Scientist: The target is the type II toxin-antitoxin system HicB family antitoxin from Thermus: MRVLRFDGSQKRRVYETPMGDGWVQEWPTGRCRAWWEGPGGEREDLGDFPSLEEAYEALEEAFIRRVVEAGLDEEEDDPQSLADPF

The starting nanobody, numbered sequentially along its chain, is: QWQLVESGGGLVQAGGSLRLSCTASGFTVSKNMWGWYRQTAGNEREWVALIFISGFTTYADSVKGRFTISRDNAKNTVYLQMNSLKPEDTAVYYCTAQDPGGPDGLETYWGQGTPVTVSS

Predicted complex (target, then binder):
Amino acid sequence: MRVLRFDGSQKRRVYETPMGDGWVQEWPTGRCRAWWEGPGGEREDLGDFPSLEEAYEALEEAFIRRVVEAGLDEEEDDPQSLADPF
Amino acid sequence: QWQLVESGGGLVQAGGSLRLSCTASGFTVSKNMWGWYRQTAGNEREWVALIFISGFTTYADSVKGRFTISRDNAKNTVYLQMNSLKPEDTAVYYCTAQDPGGPDGLETYWGQGTPVTVSS
Repeated sequence: MRVLRFDGSQKRRVYETPMGDGWVQEWPTGRCRAWWEGPGGEREDLGDFPSLEEAYEALEEAFIRRVVEAGLDEEEDDPQSLADPF
Repeated sequence: QWQLVESGGGLVQAGGSLRLSCTASGFTVSKNMWGWYRQTAGNEREWVALIFISGFTTYADSVKGRFTISRDNAKNTVYLQMNSLKPEDTAVYYCTAQDPGGPDGLETYWGQGTPVTVSS
């Protein structure tokens, strides 16, 4: 679902997971804002980025941090999972 | 257009292993989030594993340590390696991919499913 904003930006969900959803708002200039929305509705704002690709990377890094802090998955220590930098 | 084709399912004895494959056409494996879900008769699909664009993986508690999701970007394929299989792993396994750039935002695609039966 994409939501057009009065300032010309579009807001959309870009990740859906059992552990929460990732969102991006993109302006016509190419600027993006990203945040995670947890299962209980809590929001983690990640800031602004000059591109969609950088916003996606920020969402993934924040997701990894949330999983590690919650103790849900320790796969980030696996060298295989970090061997592909993208 | 966009197509996901699963393979590798079958009948296996408890304690055995299978590797499922999901080959994609119409989008790039490294640019999307992928996952495996499974479904038993009369139940909703349940999450099994996810792999993010970065390569980060996460698993449901019931399969952690036994199943591994991976990808091969050159073959445009995502795998699920299933070891130490149990009868409760019996299900139809579905590959899924999420495309955040669809015309209505996020679009989720599913394969047709590949059945796995684990006999005791």

Colleague: All structures and outcomes here are computed predictions, not measurements.

Scientist: What happens with p.Ser54Asp in the binder's CDR2 plus p.Asp104Gln in CDR3?

Colleague: The modelled interface deteriorates sharply. Originally, Ser54 hydrogen-bonds to target Glu60 through both backbone and side chain, while Asp104 pairs backbones with target Met1. The mutant cannot be placed reliably, so its contacts are unknown.

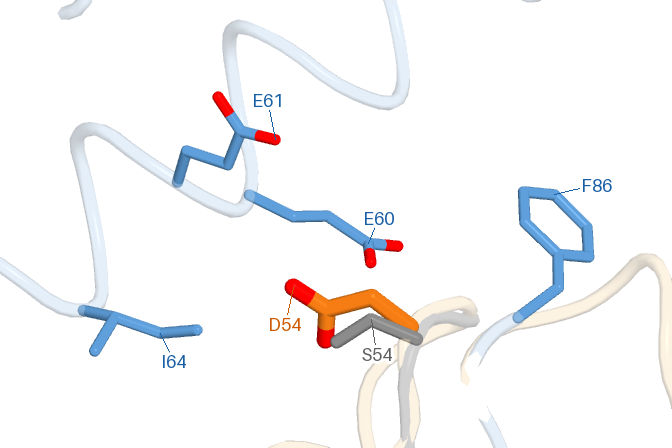
Overlay of p.Ser54Asp on the earlier pose, with the old side chain gray, the new orange, and target residues including Glu60 and Ile64 blue. In every panel, a dashed line is a polar contact in that particular model; the discussion ignores those that don't recur across predictions.

Scientist: What about p.Thr58Asp in CDR2?

Colleague: The modelled interface deteriorates. Thr58 rests against target Phe63, and the mutant has no dependable pose. A carboxylate probably suits that hydrophobic surface poorly.

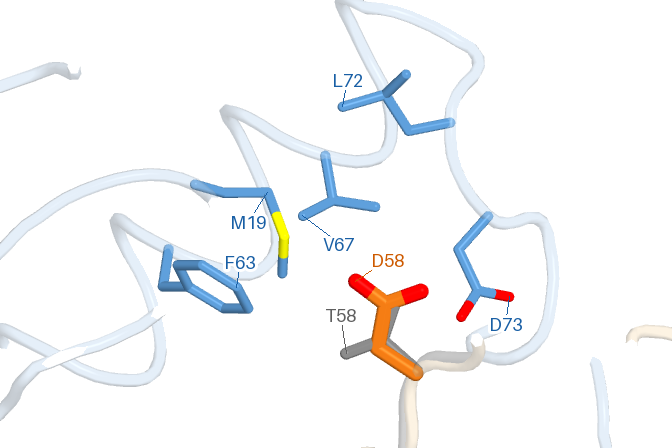
Overlay of p.Thr58Asp on the earlier pose, near target Phe63 and Val67.

Scientist: And p.Ser54Asp alone?

Colleague: It is enough to make the modelled interface deteriorate sharply. The pose is again uncertain, but replacing a hydroxyl that bonds to target Glu60 with a negative charge plausibly causes repulsion. The start remains the current lead.

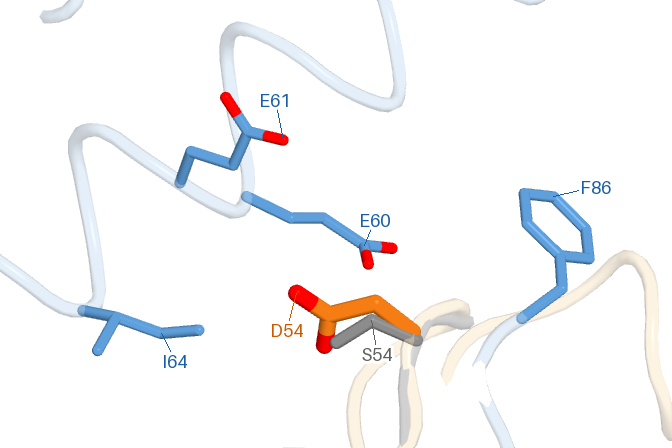
Overlay of p.Ser54Asp on the earlier pose, near target Glu60 and Glu61.

Scientist: How does p.Thr58Ala fare with p.Gly101Tyr in CDR3?

Colleague: The modelled interface improves, making this the current lead. Ala58 meets target Val67 where threonine met Phe63, and Tyr101 lies against target Tyr56 where glycine had no lasting contact. Binder Leu50 also reaches target Phe63, though binder Ile53 and Pro100 lose backbone hydrogen bonds. Added packing may help, but neither substitution is isolated.

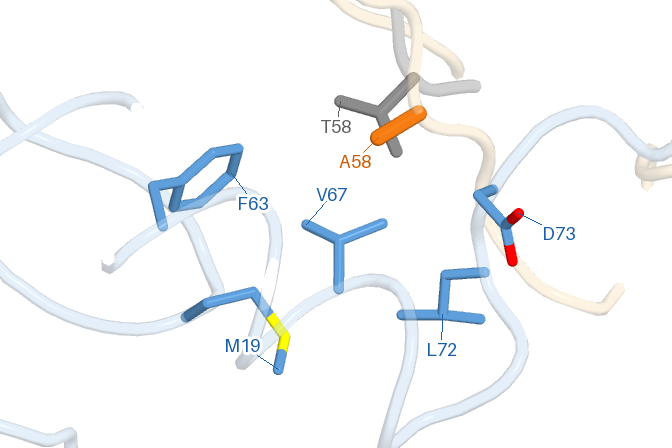
The p.Thr58Ala site, with target Phe63, Val67 and Leu72.

Scientist: From there, what does p.Tyr101Pro do?

Colleague: The modelled interface deteriorates, so tyrosine stays. Proline touches target Val14 instead of Tyr56, and neighbouring binder Pro100 loses its Val14 packing and its backbone bond to Tyr56. The missing ring and a stiffer loop could both contribute.

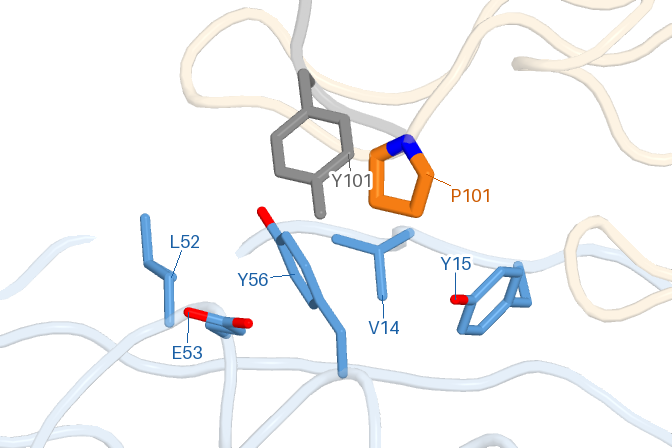
The p.Tyr101Pro site, with target Val14 and Tyr56.

Scientist: Take p.Phe52Leu in CDR2 with p.Leu106Ala in CDR3.

Colleague: The modelled interface is essentially unchanged, and neither is kept. Leu52 exchanges target Tyr15 for Ile64 while retaining Glu60 and Phe63. Ala106 loses target Glu16 but preserves the backbone bond to Arg13 and packing from Arg13 to Tyr15, which may be sufficient.

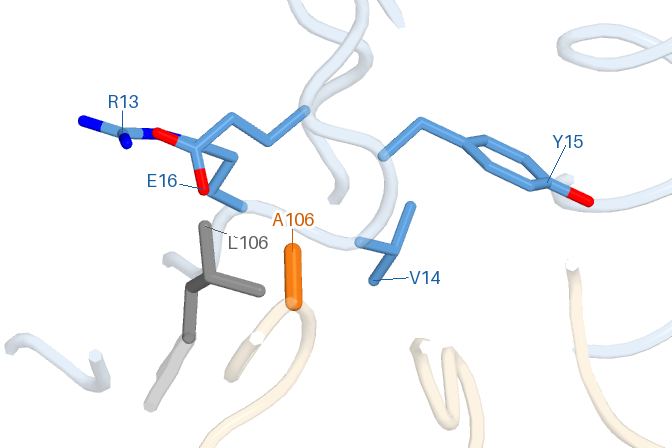
The p.Leu106Ala site, along target Arg13 to Glu16.

Scientist: And p.Phe52Pro?

Colleague: Here the modelled interface improves, and proline enters the current lead. It gives up target Tyr15 but keeps Glu60 and Phe63, while binder Ile53 regains its backbone bond to Glu60. A compact side chain may seat CDR2 better against the helix, despite backbone bonds lost in CDR3.

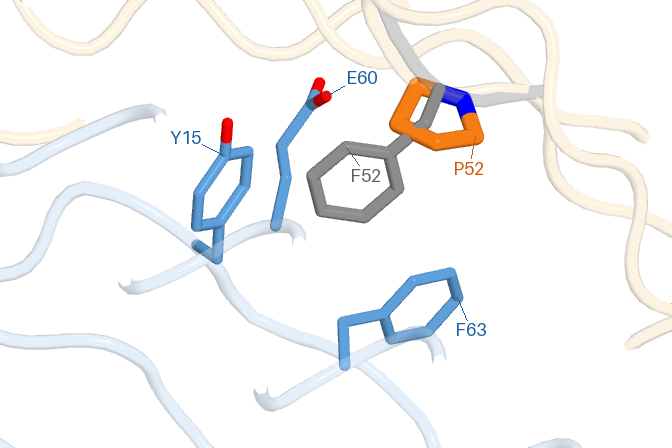
The p.Phe52Pro site, with target Tyr15, Glu60 and Phe63.

Scientist: What comes of p.Thr57Ile in CDR2?

Colleague: The modelled interface deteriorates. Either residue only grazes the target's Leu72 to Glu74 loop. Binder Leu50 loses target Thr17, but the local contacts offer no clear explanation.

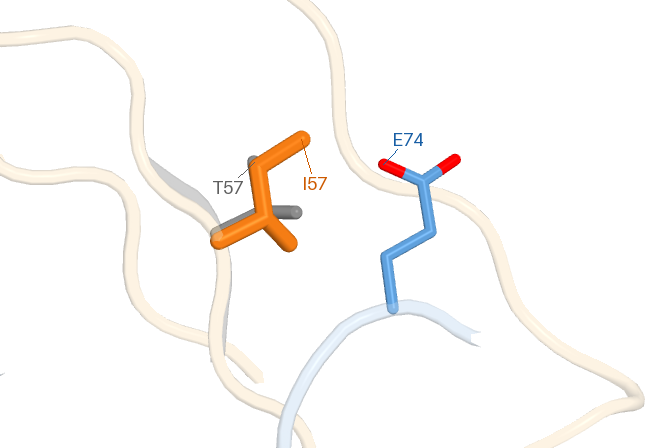
The p.Thr57Ile site, with target Glu74.

Scientist: How about p.Ile53Arg, also in CDR2?

Colleague: The modelled interface improves, so this mutant becomes the current lead. Isoleucine offered a backbone bond to target Glu60, whereas arginine forms a salt bridge with target Glu53. A long, positive side chain seems to complement this acidic helix, even though binder Leu106 loses its backbone bond to target Arg13.

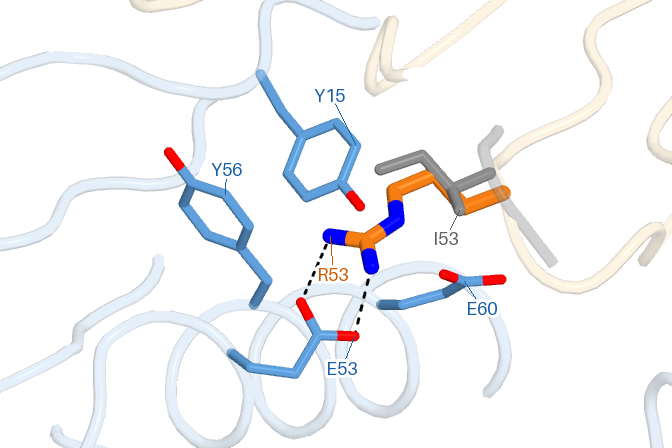
The p.Ile53Arg site, with target Glu53, Tyr56 and Glu60.

Scientist: Suppose p.Phe56Tyr in CDR2 accompanies p.Pro100Leu in CDR3.

Colleague: The modelled interface deteriorates greatly. The new tyrosine hydrogen-bonds to target Asp73 but loses Val67. Leu100 keeps target Val14 and adds Tyr56, while binder Tyr101 loses its hydrogen bond to that target tyrosine and its packing on Arg12 and Leu52. Either a hydroxyl beside a hydrophobic patch or a disturbed CDR3 could be responsible.

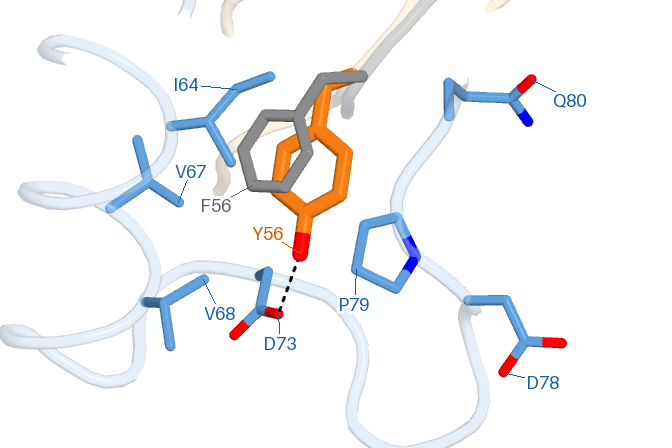
The p.Phe56Tyr site, with target Ile64, Val67, Val68 and Asp73.

Scientist: What does p.Pro103Leu do in CDR3?

Colleague: The modelled interface holds about level, and proline stays. It has no persistent target contact, and leucine merely brushes target Arg2, suggesting a peripheral position.

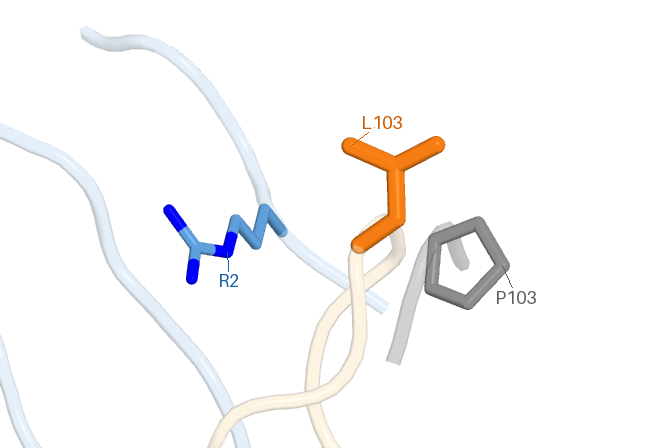
The p.Pro103Leu site, with target Arg2.

Scientist: And the CDR2 pair p.Leu50Ile and p.Tyr59Thr?

Colleague: Together they make the modelled interface deteriorate. Ile50 retains target Phe63 but loses Pro18. Thr59 keeps the backbone bond to target Leu72 but loses packing on Glu74. Thinner packing may explain it, though the blame cannot be divided.

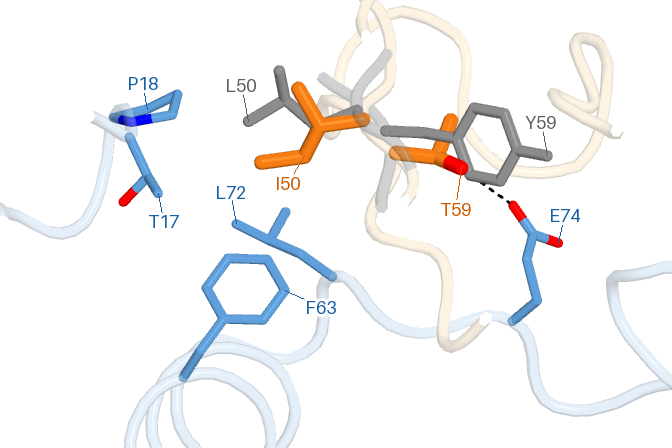
The p.Leu50Ile and p.Tyr59Thr sites, with target Pro18, Phe63, Leu72 and Glu74.

Scientist: What about p.Pro52Val with p.Asp104Tyr?

Colleague: The modelled interface improves, and both join the current lead. Valine covers target Glu60 and Phe63 as proline did, while binder Arg53 gains packing on target Tyr56 and a backbone bond to Glu60. Tyr104 loses the backbone bond to target Met1 and only skims that terminus. The contacts point toward CDR2, but this pair alone cannot settle it.

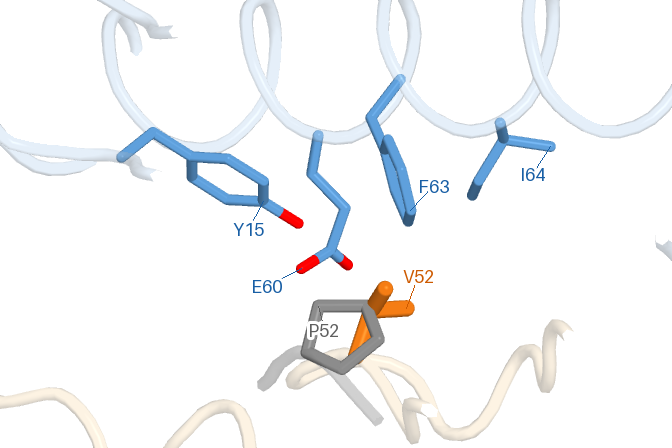
The p.Pro52Val site, with target Glu60 and Phe63.

Scientist: And p.Val52His?

Colleague: The modelled interface deteriorates severely. Histidine adds packing and a hydrogen bond to target Tyr15, but binder Arg53 switches its salt bridge from target Glu53 to Glu60, losing its backbone bond and its packing on target Tyr56. The larger, polar ring may push its neighbour out of place.

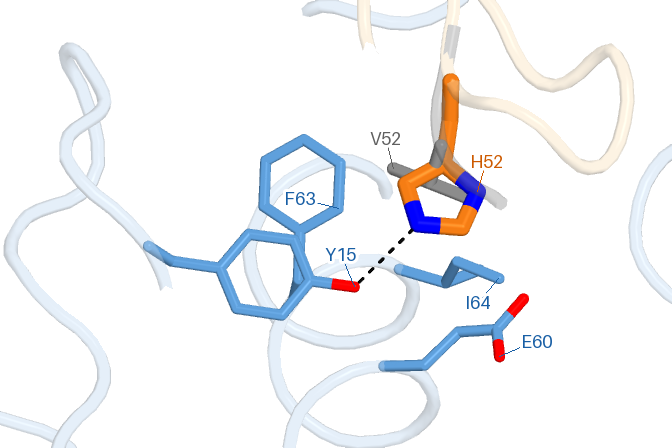
The p.Val52His site, with target Tyr15, Glu60 and Phe63.

Scientist: How does p.Arg53Phe compare?

Colleague: The modelled interface deteriorates. Phenylalanine preserves the backbone bond to target Glu60, but neither the Glu53 salt bridge nor the Tyr56 packing. Bulk apparently cannot replace arginine's charge and reach.

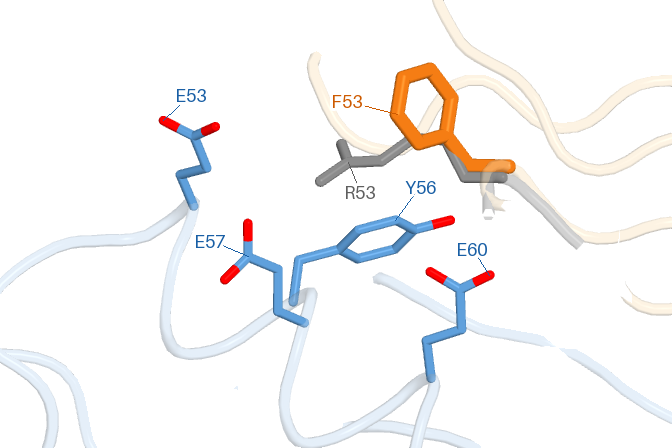
The p.Arg53Phe site, with target Glu53, Tyr56 and Glu60.

Scientist: What if p.Tyr104Asp restores the aspartate?

Colleague: The modelled interface is much the same, so the current lead keeps tyrosine. The backbone bond to target Met1 returns without evident benefit. That suggests Val52 supplies the gain in the earlier pair.

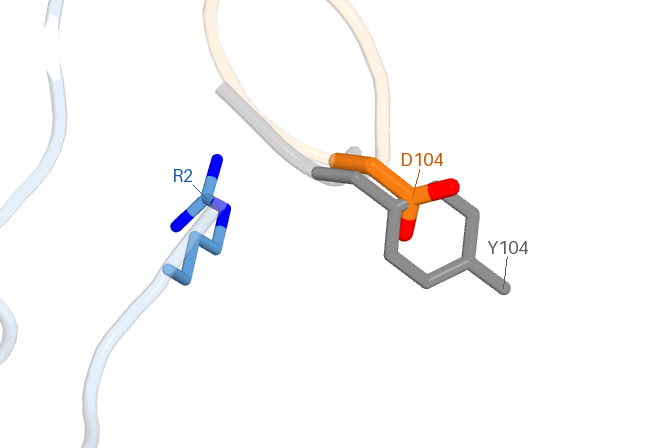
The p.Tyr104Asp site, with target Arg2.

Scientist: What follows from p.Tyr101Arg?

Colleague: The modelled interface deteriorates. In the current lead, Tyr101 lies against target Leu52 and Glu53 and hydrogen-bonds to the latter. Arginine makes a salt bridge with Glu53 and contacts target Tyr56, which binder Arg53 loses. The arginines may compete for the same patch.

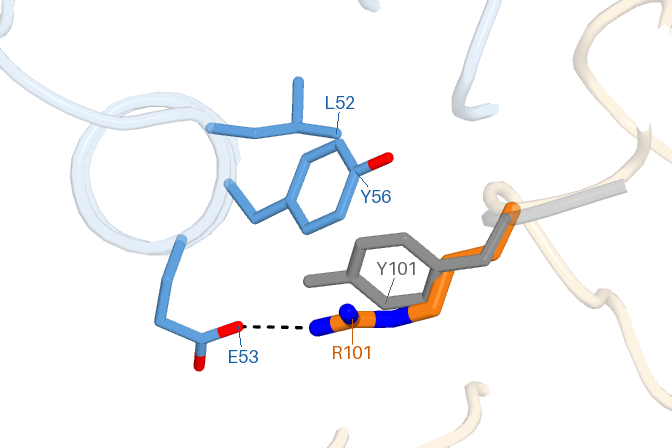
The p.Tyr101Arg site, with target Leu52, Glu53 and Tyr56.

Scientist: Consider p.Phe56Val with p.Gln98Lys in CDR3.

Colleague: The modelled interface deteriorates sharply. Valine holds target Ile64 but loses Val67, Val68 and Asp73. Lysine bonds to the target backbone at Val14 instead of Glu16. The binder shifts, and its Arg53 salt bridge breaks. Either original residue may help anchor the pose.

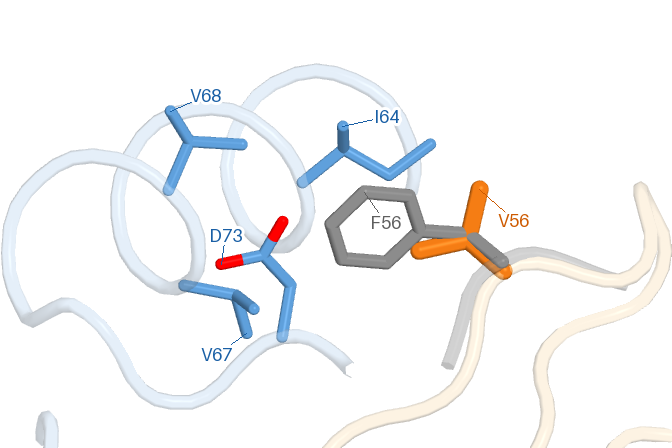
The p.Phe56Val site, with target Ile64, Val67, Val68 and Asp73.

Scientist: And p.Tyr59Ala with p.Leu106Gly?

Colleague: This pair makes the modelled interface deteriorate greatly. Ala59 retains the backbone bond to target Leu72 and touches Glu74. Gly106 loses the backbone bond to target Arg13 and nearly all packing along that strand. Since alanine at 106 is tolerated in an earlier pair, glycine's flexibility may matter, though position 59 could contribute.

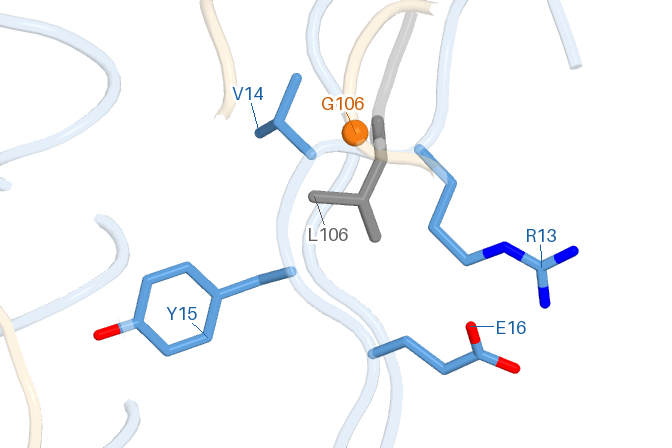
The p.Leu106Gly site, along target Arg13 to Glu16.

Scientist: Which design ranks highest overall?

Colleague: The one carrying p.Phe52Val, p.Ile53Arg, p.Thr58Ala, p.Gly101Tyr and p.Asp104Tyr. Its modelled interface is confidently predicted and improves greatly on the start: QWQLVESGGGLVQAGGSLRLSCTASGFTVSKNMWGWYRQTAGNEREWVALIVRSGFTAYADSVKGRFTISRDNAKNTVYLQMNSLKPEDTAVYYCTAQDPYGPYGLETYWGQGTPVTVSS

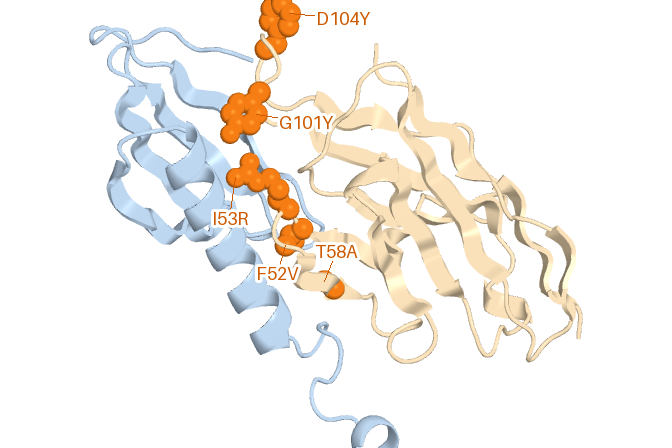
The whole final complex, with the target pale blue, the binder pale orange and side chains differing from the start as orange spheres.

Scientist: So what does this target want from a binder?

Colleague: Along the acidic part of its helix, the predictions favor a compact, nonpolar residue at binder position 52, Arg53 reaching target Glu53, neutral Ser54 bonding to target Glu60, and aromatic Tyr101. Against the hydrophobic stretch from target Phe63 to Val68, they favor binder Leu50, Phe56 and a small, uncharged residue at 58. Binder Gln98, Pro100 and Leu106 hold the target strand, and Tyr59 pairs with the backbone of target Leu72, although support for these, Leu50 and Phe56 comes from paired substitutions. Binder positions 103 and 104 appear permissive.

The predictions disfavor aspartate at binder positions 54 or 58, histidine at 52, phenylalanine at 53, isoleucine at 57, proline or arginine at 101, and possibly glycine at 106. They favor preserving the neighbouring contacts over adding a hydrogen bond or salt bridge at their expense.